# Reshaping a nanobody against an Rrf2 family regulator

The surface this nanobody covers is a patch of helices and loops, where polar and acidic side chains lie beside a few hydrophobic ones. It belongs to an Rrf2 family transcriptional regulator from Spirochaetaceae, and the sequence here may be just one domain of that protein.

Target sequence: MNISTKTRYGFRLMIYLGLNHSENGSIQLGEIADKENISFKYLEKIVQMLKRSGLVSVKRGPKGGYRLMRPAENILLLDIYECLEGSSSVIGCVDNDMCDQNSSCTTISLWRGLTDVIKNFFSTQTLADIISEYQDKNHMFYI

Starting nanobody: DVQLQASGGGSVQAGGSLRLSCVASQNISSIKGMGWYRQVPGSQRERVALIAGVIILYAGSVEGRFTISRDNAKNSIYLQMNNLKPEDSAVYYCRAMKDGMYWGQGTQVTVSS

All structures and binding changes here are computed predictions, not measurements. Residues are numbered sequentially along each chain, without an antibody numbering scheme.

At the start, the binder's CDR2 loop rests on target F121, T124 and Q125, while CDR3 reaches target T124 and D129. Binder framework residues Y37 and R47 hydrogen-bond to target D129 and Q125, respectively. Each variant carries replacements in the binder and is compared with the reference, the best design so far.

## 1. A52→S

In the computational model, does A52→S tighten or loosen the complex? It tightens the modelled complex.

Binder A52, in CDR2, rests against target T124. Serine keeps that contact and adds a hydrogen bond to it, while binder R47 gains a salt bridge with target D129. A small hydroxyl plausibly suits this spot by supplying a polar partner with little extra bulk. This variant becomes the reference.

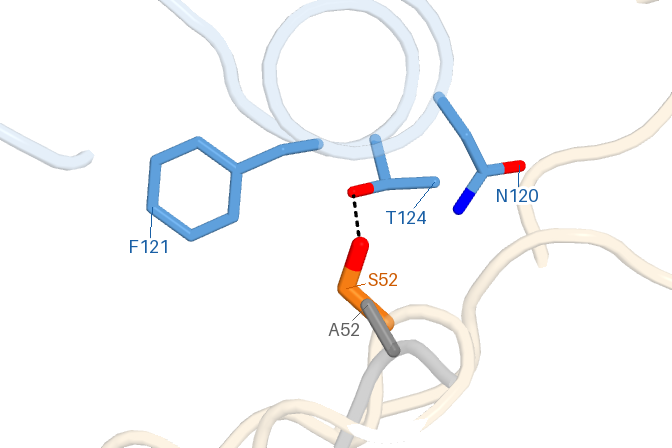
A52→S beside target N120, F121 and T124, with the old side chain gray, the new one orange and target residues blue. The close-ups each come from a single predicted structure, whose polar contacts are dashed; a bond that most other predictions lack is treated as absent in the text.

## 2. V54→F, Y58→E and M97→F

Do V54→F, Y58→E and M97→F together weaken or strengthen binding? They strengthen predicted binding.

In CDR3, M97 lies against target T124, whereas F97 spreads across L76, T124 and T126. Binder M101 gains contact with target N74. Binder R95 gives up its bonds to target D129 and the T124 backbone, and hydrogen-bonds to the E73 backbone instead. CDR2 positions 54 and 58 make no lasting target contact before or after.

The broad ring at 97 is a tempting explanation, but this variant cannot separate the replacements. All three enter the reference.

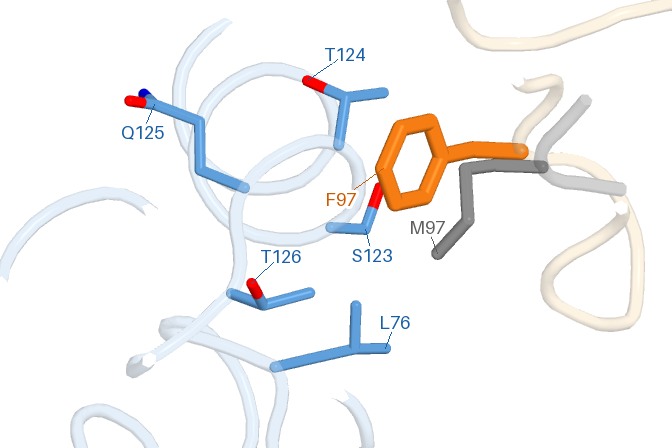
M97→F with target L76, S123, T124, Q125 and T126.

## 3. S52→P

Is there any binding benefit from S52→P? None; it is a large predicted liability.

In the reference, binder S52 hydrogen-bonds to target N120 and T124. With proline, the model cannot place the nanobody reliably. Proline removes the hydroxyl and constrains the backbone, either of which could disturb CDR2. S52 stays.

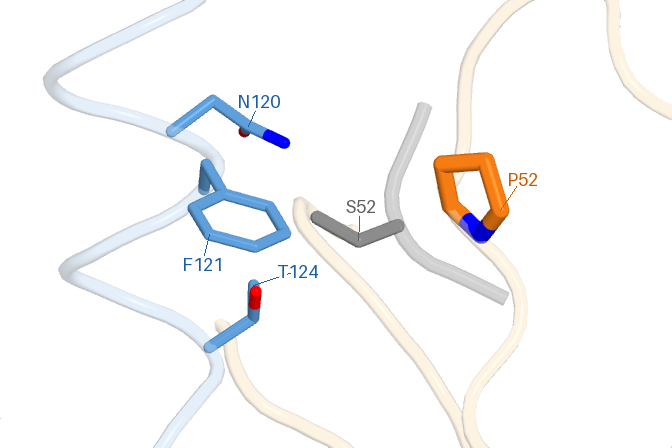
S52→P laid onto the earlier design's pose, with target N120, F121 and T124.

## 4. L50→N

After L50→N, how well does this nanobody bind? Far less well than before, the model predicts.

Binder L50, in CDR2, leans on target Q125. Asparagine is similar in size but polar, so it may be a poor substitute for leucine's nonpolar surface. No dependable arrangement of the complex emerges to check that idea. The reference keeps L50.

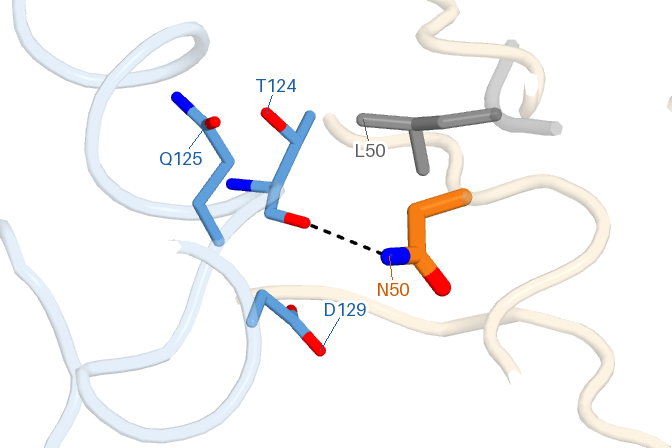
L50→N near target T124, Q125 and D129.

## 5. F54→L

Does F54→L tighten or loosen the modelled complex? Neither; its predicted strength is about the same.

Neither side chain holds a steady contact with the target from this CDR2 position, which probably explains why the exchange matters little here. F54 remains.

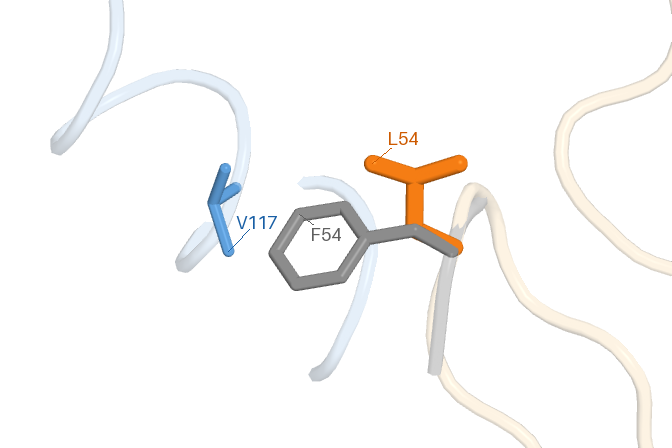
F54→L with target V117.

## 6. F97→Q

Does F97→Q weaken or strengthen binding? It weakens binding in the prediction.

Glutamine still meets target T124 but loses the ring's contacts with L76 and T126. Binder M101 leaves target N74, and binder S52 no longer nestles against T124. Binder R95 switches from target E73 back to D129 and the T124 backbone, yet the recovered salt bridge does not rescue the variant. This patch appears to prefer a broad hydrophobic face to a flexible amide. F97 stays.

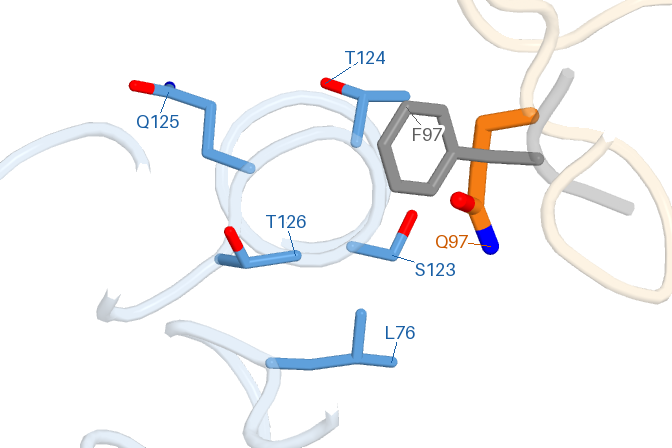
F97→Q beside target L76, S123, T124, Q125 and T126.

## 7. L50→Y

Does L50→Y bring any binding benefit? No, it carries a heavy predicted cost.

Leucine sits against target Q125, but the tyrosine variant has no trustworthy placement on the target. Its ring may be too bulky. Since asparagine also fares badly, position 50 seems to need both moderate size and nonpolar character. L50 is retained.

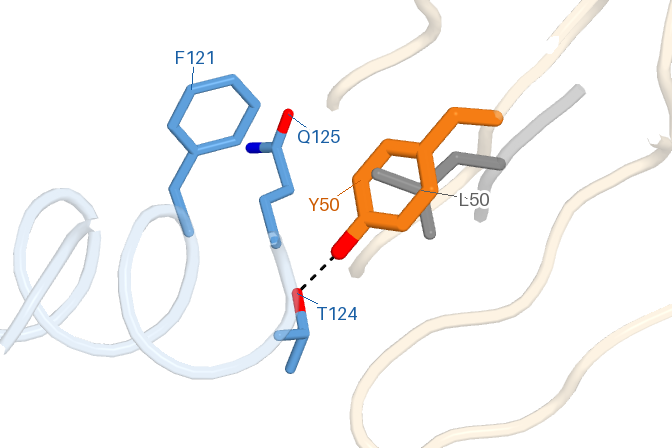
L50→Y with target F121, T124 and Q125.

## 8. L50→K, R95→S and F97→Y

After L50→K, R95→S and F97→Y, how well does the nanobody bind? It is expected to bind far less well.

Lysine puts a charge where leucine meets target Q125. Serine is probably too short to reproduce arginine's hydrogen bond to the target E73 backbone. Tyrosine adds a hydroxyl to the ring covering target L76, T124 and T126.

The model finds no convincing complex. The other results at position 50 make lysine a suspect, but no single replacement can be blamed. None is kept.

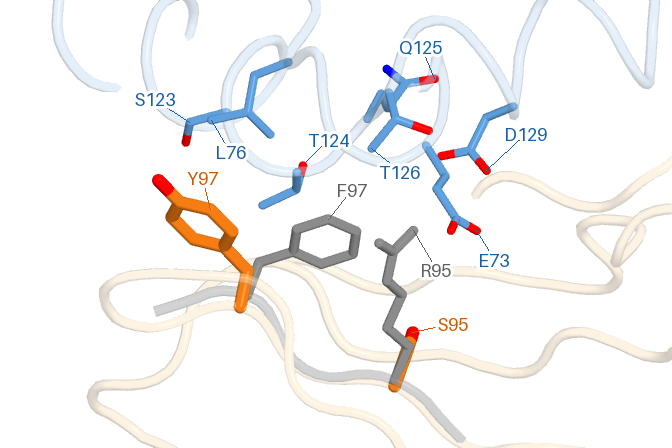
F97→Y and R95→S laid onto the earlier design's pose, with target residues including E73, L76, T124, T126 and D129.

## 9. S52→M

In the model, does S52→M tighten or loosen the complex? It loosens the predicted complex.

Methionine reaches target F121 but gives up serine's hydrogen bonds to N120 and T124. Meanwhile, binder I55 loses its own contact with F121, and binder K32 loses a backbone hydrogen bond to target N120. The longer side chain seems to gain its contact at its neighbours' expense. The reference keeps S52.

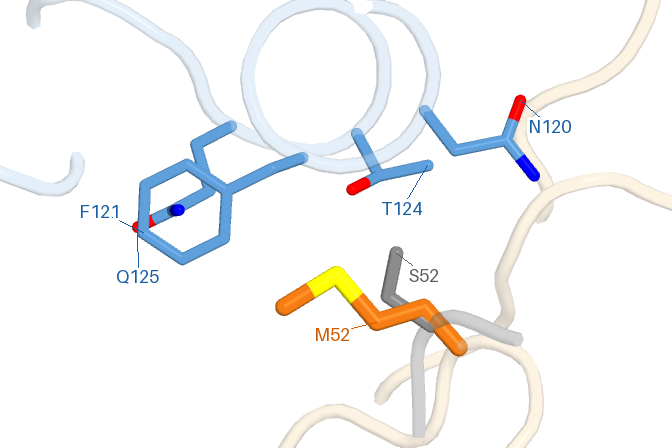
S52→M among target N120, F121, T124 and Q125.

## 10. I55→L

Does I55→L weaken or strengthen binding? It strengthens computed binding.

Both side chains lie against target F121 from CDR2, so the contacts alone do not explain the gain. Leucine branches farther from the backbone and may fit the aromatic ring more comfortably. L55 joins the reference.

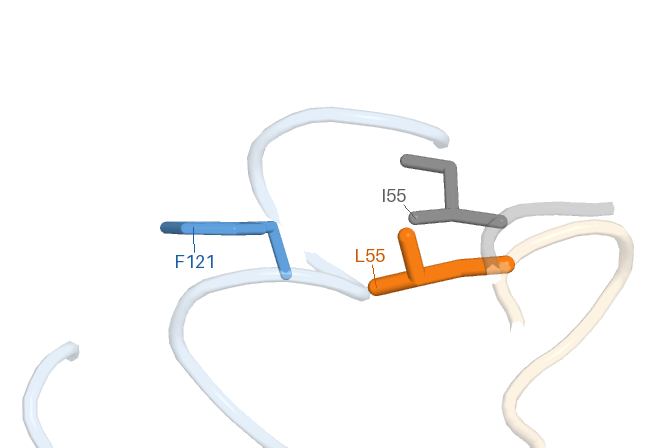
I55→L beside target F121.

## 11. E58→Y

Any binding benefit from E58→Y? The model predicts no benefit and no harm.

This replacement restores the starting residue, and neither glutamate nor tyrosine engages the target consistently. That suggests Y58→E contributes little to the gain in variant 2. E58 stays.

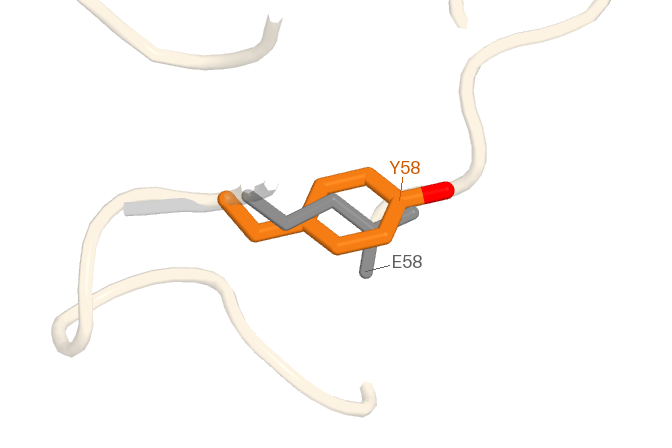
E58→Y, with no target residue near enough to be drawn.

## 12. K32→R

After K32→R, how well does this nanobody bind? Probably about as well as before, according to the model.

Binder K32, in CDR1, only grazes target N120, S123 and T124. Arginine settles against S123 and hydrogen-bonds to it. The new bond may merely offset the cost of displacing water and restraining a flexible side chain. K32 remains.

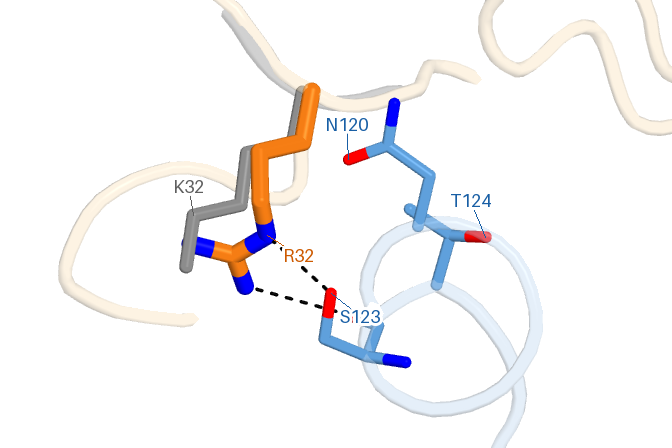
K32→R with target N120, S123 and T124.

## 13. G33→D

Does G33→D tighten or loosen the computed complex? It loosens the modelled complex greatly.

Binder G33, in CDR1, just brushes target T124, and with aspartate the nanobody's position becomes uncertain. There may be no room for a charged side chain here, or the loop may need a backbone shape that glycine adopts more easily. G33 stays.

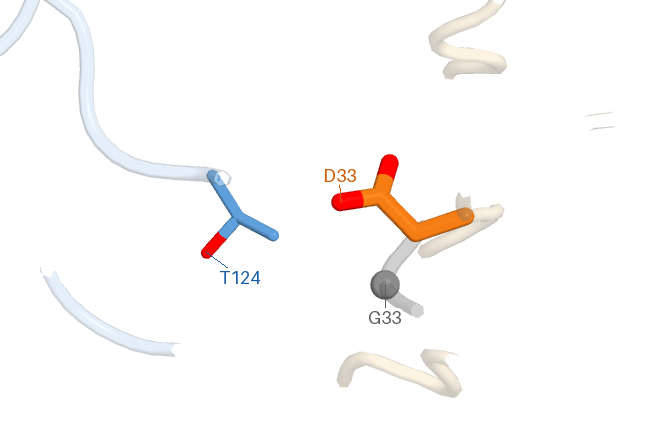
G33→D near target T124.

## 14. G53→E

Does G53→E weaken or strengthen binding? It is predicted to strengthen it.

Binder G53, in CDR2, lightly touches target N120, while glutamate has no persistent target partner. The contact changes come next door: binder F54 now lies against target V117 and N120, and binder S52 loses its hydrogen bond and packing with T124. Replacing flexible glycine may favor a loop shape that brings the F54 ring onto the helix. E53 is carried into the reference.

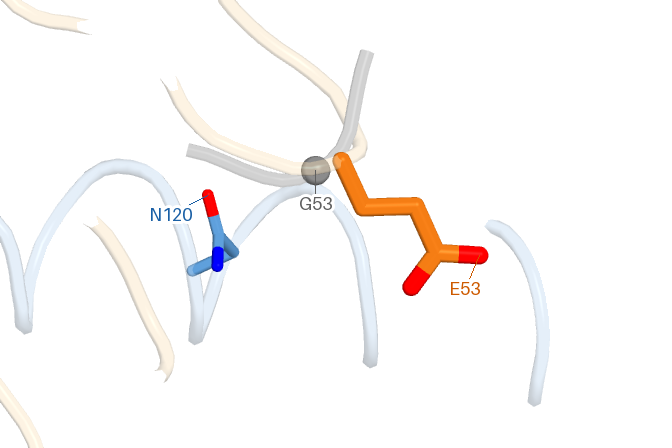
G53→E with target N120.

## 15. G33→D alongside E53

With E53 in place, is there any binding benefit from G33→D? None; it is again a severe predicted liability.

Binder G33 still skims target T124, and the aspartate variant again lacks a reliable bound arrangement. Whatever disfavors aspartate here apparently survives the change in CDR2. The reference is unchanged.

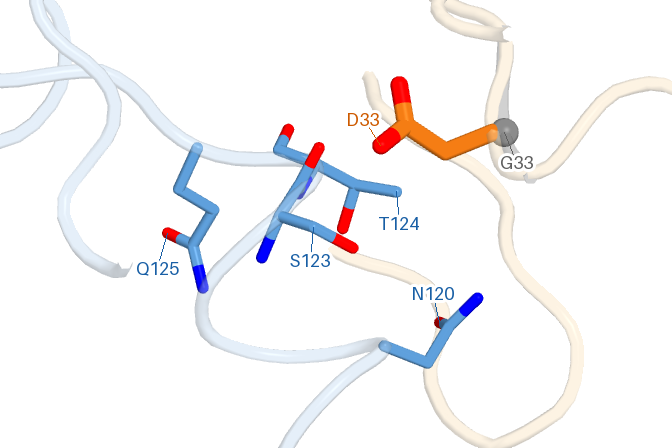
G33→D laid onto the earlier design's pose, with target N120, S123, T124 and Q125.

## The resulting design

The best design is variant 14: DVQLQASGGGSVQAGGSLRLSCVASQNISSIKGMGWYRQVPGSQRERVALISEFLILEAGSVEGRFTISRDNAKNSIYLQMNNLKPEDSAVYYCRAFKDGMYWGQGTQVTVSS

It carries A52→S, G53→E, V54→F, I55→L, Y58→E and M97→F. Its predicted binding is far better than that of the starting nanobody, and its interface is modelled with confidence.

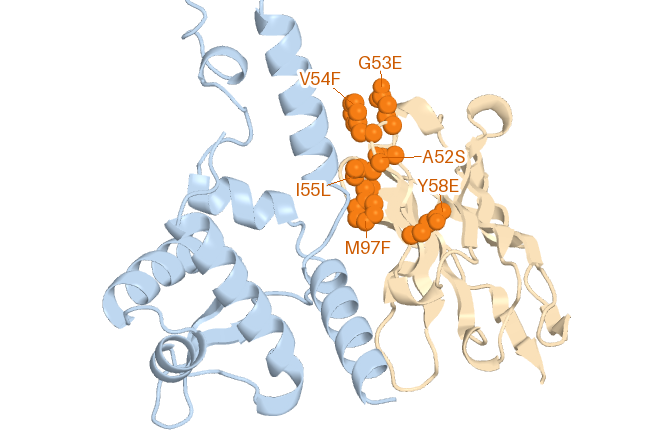
The whole final complex, with the target pale blue, the binder pale orange and side chains that differ from the start as orange spheres.

## What this target wants from a binder

The predictions favor hydrophobic cover in two areas. On the target helix, binder F54 lies across D116, V117 and N120, while binder L55 meets F121 and is preferred over isoleucine. On the target loops, binder F97 spans L76, T124 and T126, and binder M101 rests on N74 and L76. Binder L50, now against target T124, appears to need a medium-sized nonpolar side chain.

Polar contacts complete the modelled interface. A small hydroxyl at binder position 52 and the backbone of binder K32 hydrogen-bond to target N120. Binder R95 bonds to target N74 and the E73 backbone. In the binder framework, R45 pairs with target E73, Y37 with D129, and R47 with Q125 and D129. Binder E46 remains near the like-charged target D136, though no variant tests these framework positions. Glutamate is favored over glycine at binder position 53, possibly through loop shape.

The predictions argue against aspartate at binder position 33, asparagine or tyrosine at 50, proline or methionine at 52, and glutamine at 97. Overall, they favor keeping positions 33 and 52 small while leucines and aromatic rings cover the surrounding target surface.